Designing a minibinder against a COQ10 START domain protein

The target is the Coenzyme Q-binding protein COQ10 START domain-containing protein from a BD1-7 clade bacterium.

Target sequence: MPLHYIEERTIDAPAETVFDVIADFPNYAEWNPWIERVEGKPEPGADLVVDSVMGNRRPKFRHRMLTADRPYVFHWCDLGWFTLFAKGERKRTIEPVTDIQCVYRVELNVTGSGSGLASLFFGKFMKNGLNGEASGLKTRAEQLHKQA

Starting minibinder: MSLEEIFEKHQDDLADFFFDMSEGFEKKKKKIKKSAKSDKEKAEKLAKAFKKFGKDFVKKLTKLLKKY

The two are predicted to dock like this:
Amino acid sequence: MPLHYIEERTIDAPAETVFDVIADFPNYAEWNPWIERVEGKPEPGADLVVDSVMGNRRPKFRHRMLTADRPYVFHWCDLGWFTLFAKGERKRTIEPVTDIQCVYRVELNVTGSGSGLASLFFGKFMKNGLNGEASGLKTRAEQLHKQA
Amino acid sequence: MSLEEIFEKHQDDLADFFFDMSEGFEKKKKKIKKSAKSDKEKAEKLAKAFKKFGKDFVKKLTKLLKKY
Repeated sequence: MPLHYIEERTIDAPAETVFDVIADFPNYAEWNPWIERVEGKPEPGADLVVDSVMGNRRPKFRHRMLTADRPYVFHWCDLGWFTLFAKGERKRTIEPVTDIQCVYRVELNVTGSGSGLASLFFGKFMKNGLNGEASGLKTRAEQLHKQA
Repeated sequence: MSLEEIFEKHQDDLADFFFDMSEGFEKKKKKIKKSAKSDKEKAEKLAKAFKKFGKDFVKKLTKLLKKY
């Protein structure tokens, strides 16, 4: 059974501001509780290395950029041996409501025959990380907008 | 206590276990890719390493879960 983790926030900032925070790969630690930085370019087809924080561990996960359609969509997927059993895709969408407000949604979908086992090993990290990431993004983007 | 409850309660330890095993396997893969002289030899060694990794993973996971 595939797994879906979803978070949604109304963000009092322009969609472009939200997207640019997401695309600012070196500075993720300023707002993201479970990613310190992303190495690579935010361009479709690019290979990325996500420097993650999970408890006391700092694992690095290879990813592939799928879509970077500013300001609307930012989408990547997992790479690695474990994707034979459980493959994650994280899709971020930003729906403009006004020129200074948007609805941000992040979805983490885990598919494959081992997705249930992935939930057992990492479900708490995925749920808490995604929730904290969405809140951090909202705070960061609104702070930047107010300063602008 | 159900298996789900055990994993939830001890998720930090179980994630650490997973990453330790995965890191060990990745190191083994790199050594094989550097040392193998042919694609056939590389594939053979990688298959053997993955089989051993699977056995070790199950054995060590079982031992860890018995402690809870």

All structures and binding outcomes here are computed predictions, and none comes from an experiment.

1. The first candidate, M21->F + F25->N + F50->D, is predicted to bind more tightly than the starting design. Binder positions 21 and 25, on helix 1, go from no steady contact to lying against target W81, while position 50, on helix 2, trades target F85 for W81. The pose shifts too: binder F57 reaches target W81, binder L61 reaches target L117, and binder Q11 loses a hydrogen bond and some packing. Binder K29 ends up near the like-charged target R62. Enclosing the large tryptophan ring plausibly helps, though no single replacement can be credited. This becomes the baseline.

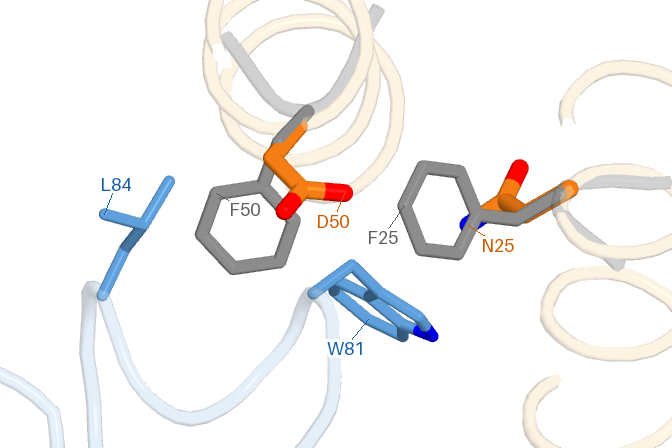
F50->D and F25->N near target W81 and L84, with the old binder laid onto the new pose, old side chains in gray, new ones in orange and target residues in blue. The close-ups each come from a single predicted structure, whose polar contacts are dashed; some don't hold up in repeat predictions, and the text doesn't count them.

2. E26->Y is predicted to impair binding. The helix 1 glutamate only grazes target R62, and the tyrosine finds no steady partner. Losing a negative charge near that arginine may be the cost. Binder F18 gains target F82 and binder K29 leaves R62, but these do not compensate, so E26 stays.

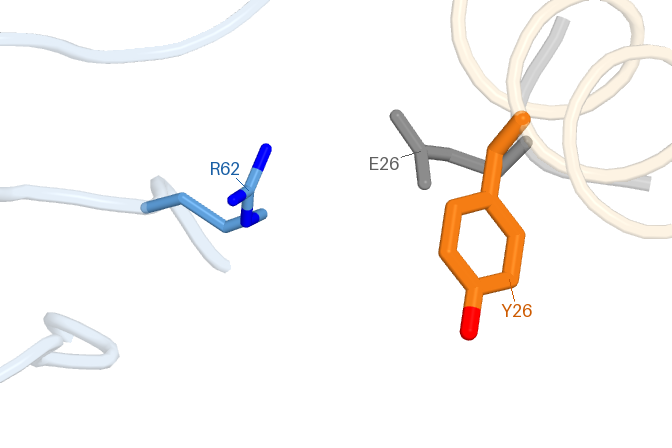
E26->Y beside target R62.

3. With L3->R + F18->I + F57->L, the candidate is predicted to bind far more weakly. In the baseline, binder L3 touches target L120, binder F18 sits against target W81, F121 and F122, and binder F57 meets target W81 and F121. The candidate cannot be placed reliably, so its contacts are unknown. Smaller aliphatic side chains probably cover this aromatic patch less well, and arginine is a poor partner for leucine.

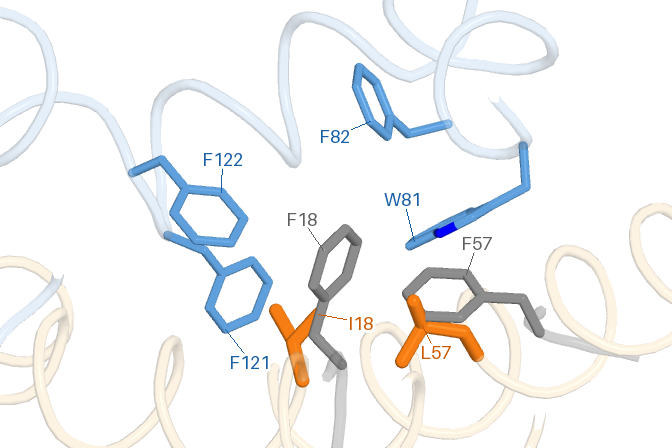
F18->I and F57->L with target W81, F82, F121 and F122.

4. F57->E + L61->W is predicted to impair binding severely. These helix 2 residues normally share target F121, with F57 also touching target W81 and L61 touching target L117. No dependable pose emerges. Glutamate would put a charge among hydrophobic rings, and tryptophan may be too bulky for the leucine's space. Either could be responsible.

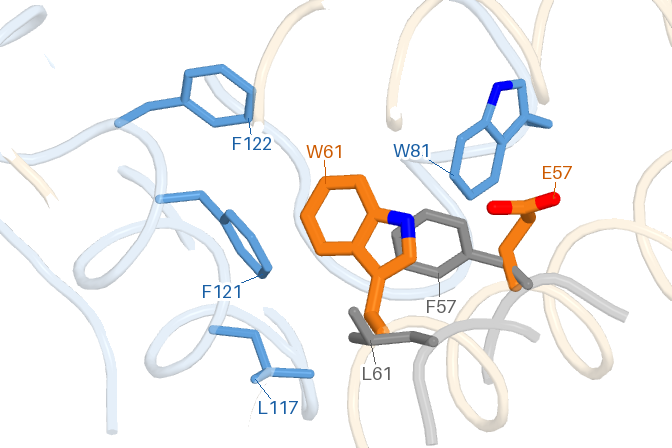
F57->E and L61->W with target W81, L117, F121 and F122.

5. The F7->S + K55->R candidate is predicted to bind much more weakly, and its position on the target is uncertain. Binder F7, early in helix 1, rests on target L120 and F121, a surface that small, polar serine could hardly cover. Binder K55 has no steady target contact and arginine keeps its charge, so I suspect the lost ring, although the two are not tested apart.

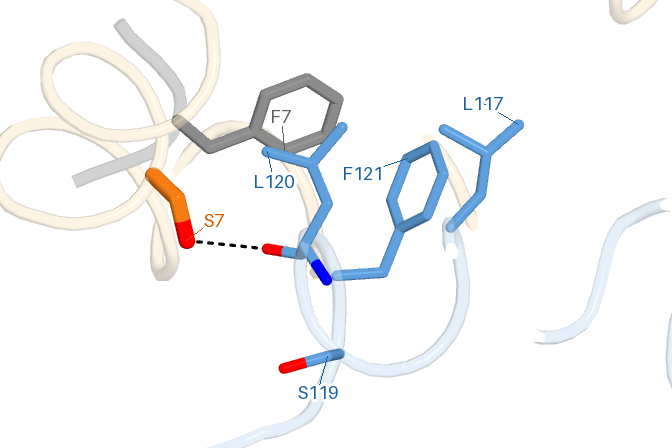
F7->S near target L117, L120 and F121.

6. E4->P + F7->L is also predicted to impair binding heavily, leaving no trustworthy pose. Both original residues touch target L120, and F7 adds target F121. Leucine remains hydrophobic but lacks the ring's reach and flat face, while proline could alter the start of helix 1. The baseline is unchanged.

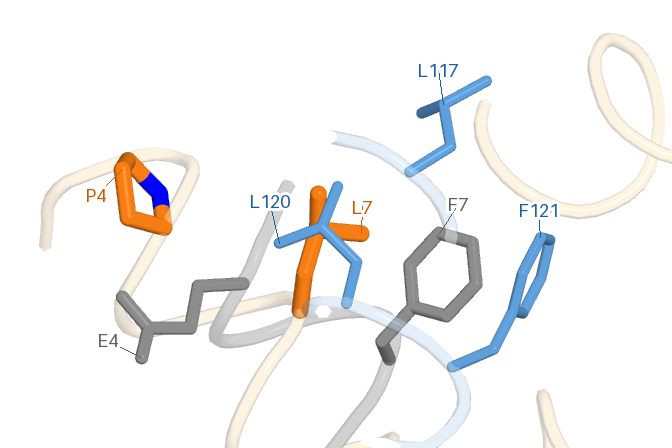
E4->P and F7->L near target L117, L120 and F121.

7. On its own, F19->Y is predicted to impair binding. Binder F19 nestles among target M54, R57, P59, F61 and F122, and the tyrosine touches the same residues, so the contacts do not explain the drop. Perhaps the added hydroxyl gives up water without finding a good hydrogen bond. F19 is kept.

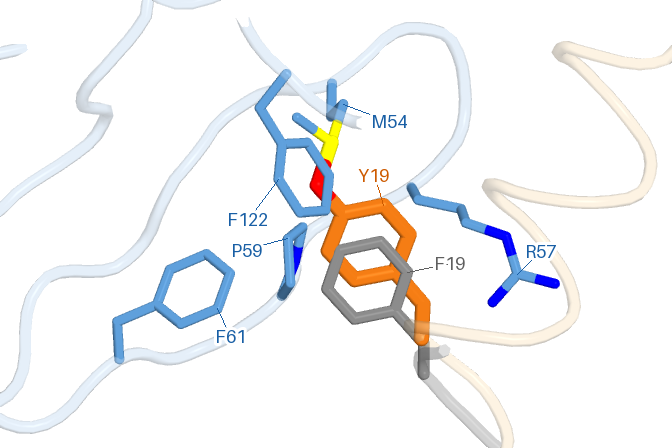
F19->Y among target M54, R57, P59, F61 and F122.

8. Combining K29->L + G54->W gives a candidate predicted to bind far more weakly, with no reliable placement. Removing binder K29 should relieve any repulsion from target R62. However, binder G54 on helix 2 already brushes target W81 and F85 without having a side chain, so a tryptophan there may simply not fit.

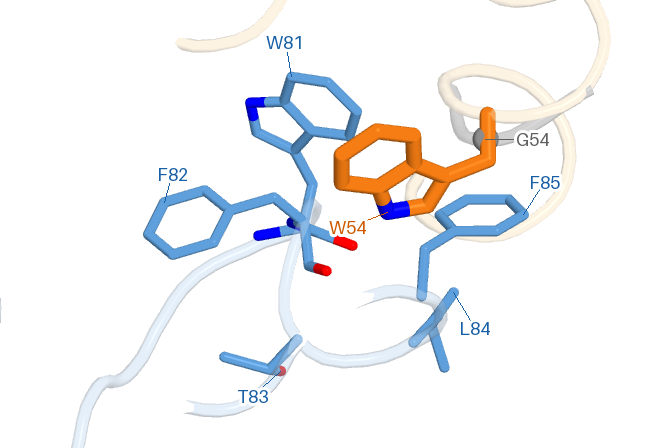
G54->W near target W81, L84 and F85, with the variant laid onto the earlier design's pose.

9. F19->Y + F53->L + G54->L is predicted to impair binding, and the pose is again uncertain. It repeats the tyrosine from candidate 7, removes the binder F53 ring from target W81, and adds bulk where the glycine lies close to target W81 and F85. Crowding at position 54 would agree with candidate 8, but the tyrosine is already a liability by itself.

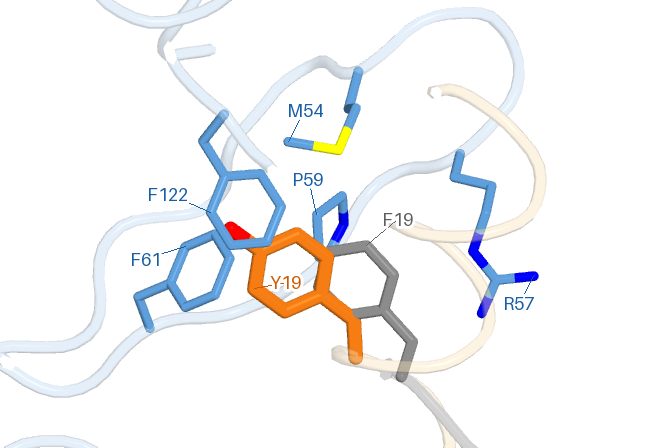
F19->Y with target M54, R57, P59, F61 and F122.

10. The candidate carrying F18->Y + F19->Y + L61->Y is predicted to bind much more weakly. The original residues together cover much of the target's hydrophobic surface, including W81, F61, L117, F121 and F122. There is no credible pose to inspect, but burying several hydroxyls there is likely to be costly, and position 61 again grows larger than leucine.

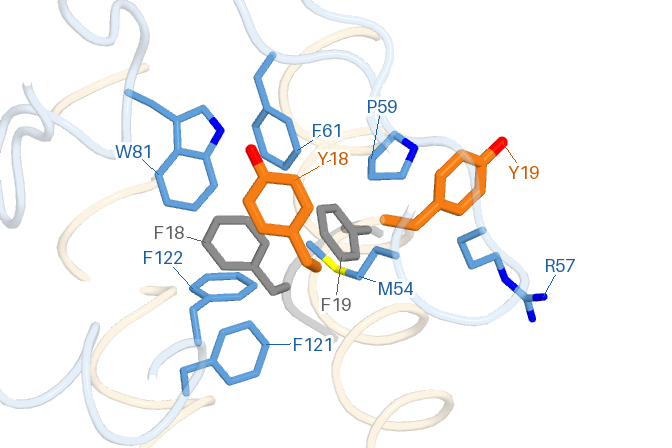
F18->Y and F19->Y with target M54, F61, W81, F121 and F122.

11. F7->T + D16->E + F18->V is predicted to impair binding sharply, and the binder has no well-defined placement. Binder D16 forms a salt bridge with target R57 in the baseline, which glutamate could in principle preserve. The likelier trouble is exchanging two rings that contact target F121 for short, beta-branched residues, which cover less surface and favor helices less.

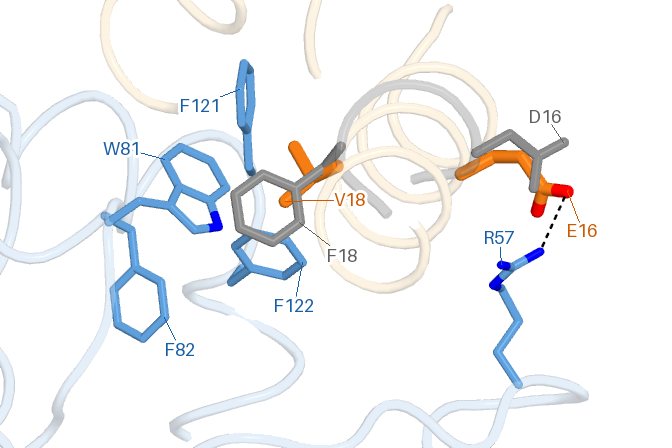
F18->V and D16->E with target R57, W81, F121 and F122.

12. With A15->Y + F21->I + D50->L, the design is predicted to bind far more weakly. Binder A15 makes only glancing contact with target R57, while binder F21 and D50 both lie against target W81. The new arrangement is unresolved. Tyrosine may be too large at 15, or the changes around W81 may spoil the fit, so the baseline remains candidate 1.

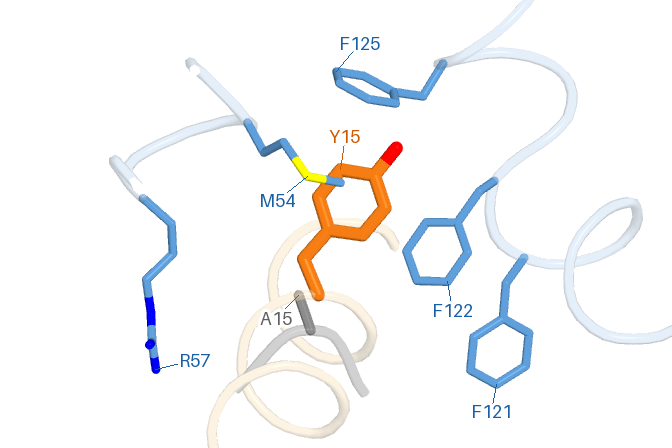
A15->Y near target M54, R57, F122 and F125.

13. V58->L is predicted to improve binding. The helix 2 valine has no steady target contact, whereas the longer leucine just reaches target L117. Elsewhere, binder D12 gains a salt bridge with target R57. The direct contact is light, so leucine's greater helix preference or better packing inside the binder may contribute. This candidate is the new baseline.

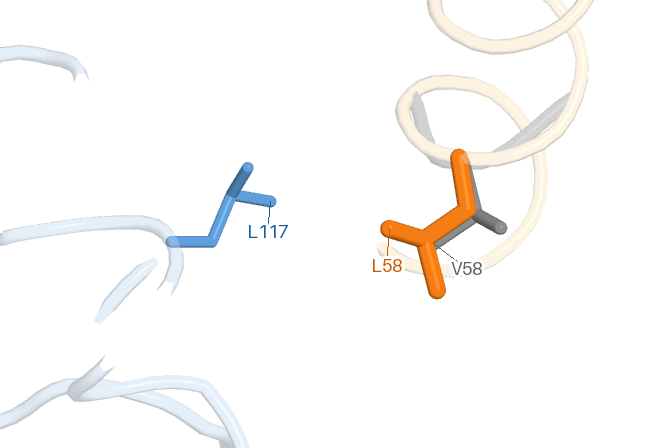
V58->L beside target L117.

14. F7->L + D16->G + F19->N is predicted to impair binding greatly, with no convincing pose. It shrinks the residue against target L120 and F121, deletes a salt bridge to target R57, and puts a polar amide where F19 meets target M54, P59, F61 and F122. Glycine may also loosen helix 1. None of these is carried forward.

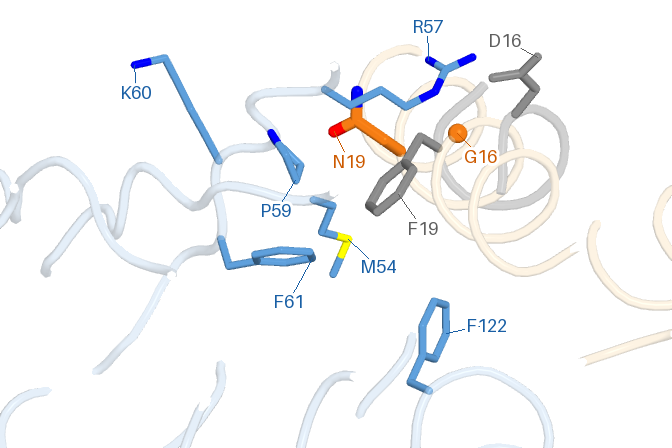
F19->N and D16->G with target M54, R57, P59, F61 and F122.

15. The D20->E + L65->I candidate is predicted to bind more tightly. Neither position, on helix 1 and helix 2 respectively, touches the target steadily before or after, so contacts offer no explanation. Glutamate suits a helix better than aspartate, which could matter, but that is a guess. Both replacements join the baseline.

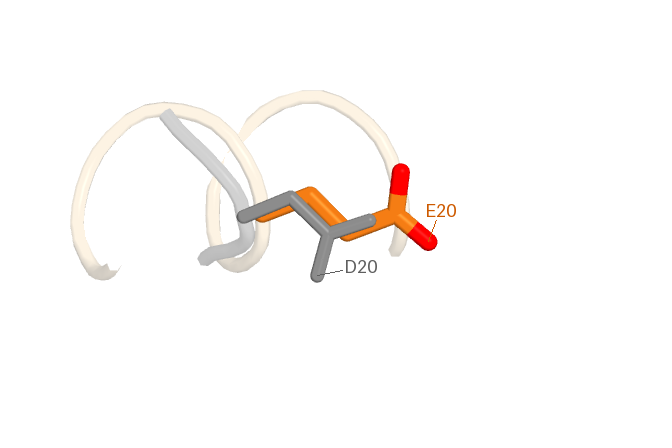
D20->E, with no target residue close enough to be drawn.

16. A15->L + K48->A is predicted to improve binding. Binder A15 now lies against target R57, and leucine keeps that contact while extending to target F122. Binder position 48 has no steady target contact in either form. The extra hydrophobic packing is the natural explanation, though it is not isolated, and a flexible leucine may fit where the tyrosine of candidate 12 would not. Both replacements are kept.

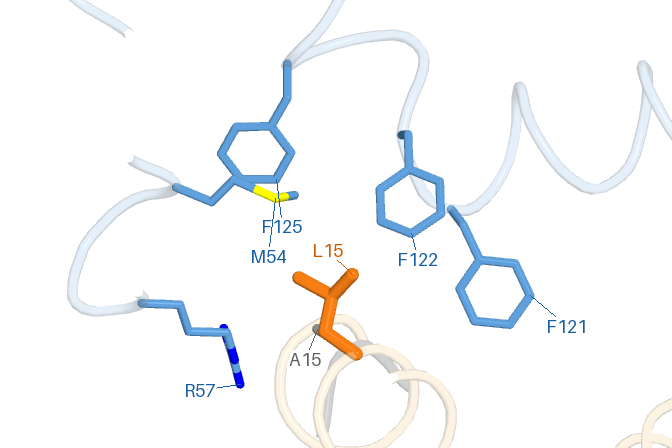
A15->L near target M54, R57, F121 and F122.

Candidate 16 is the best overall and is predicted to bind far more tightly than the start, with a confidently modelled interface. It carries A15->L + D20->E + M21->F + F25->N + K48->A + F50->D + V58->L + L65->I.

Final sequence: MSLEEIFEKHQDDLLDFFFEFSEGNEKKKKKIKKSAKSDKEKAEKLAAADKKFGKDFLKKLTKLIKKY

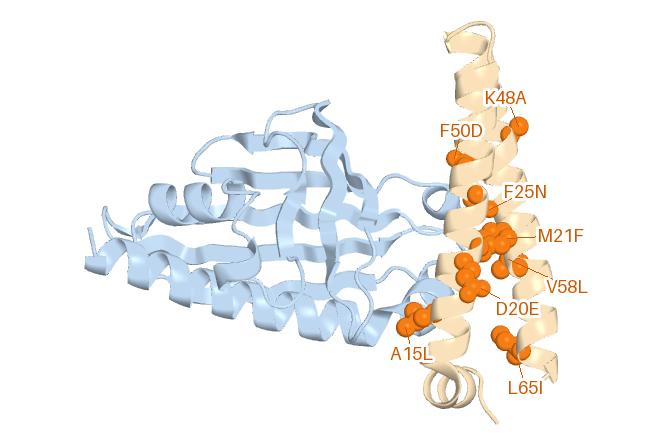
The final complex, with the target in pale blue, the binder in pale orange and side chains that differ from the start as orange spheres.

For this target, the predictions favor broad hydrophobic coverage of its W81, L117, L120, F121 and F122. On the binder, that means phenylalanine at 7, 18 and 57, leucine at 15, 58 and 61, and an unmodified phenylalanine at 19 against target M54, P59 and F61. Target W81 is further enclosed by binder F21, N25, D50 and F53, with a hydrogen bond from binder S22, so polar residues can serve around its edge. Binder D12 and D16 supply negative charges for target R57, and binder E26 is worth keeping near target R62.

The predictions argue against tyrosine at binder positions 19 and 26, each tested alone. They also disfavor shrinking the interface phenylalanines, putting charge or polarity into the hydrophobic center, and adding bulk at binder 54 or 61, although those lessons come from combined replacements and are less certain for any one position.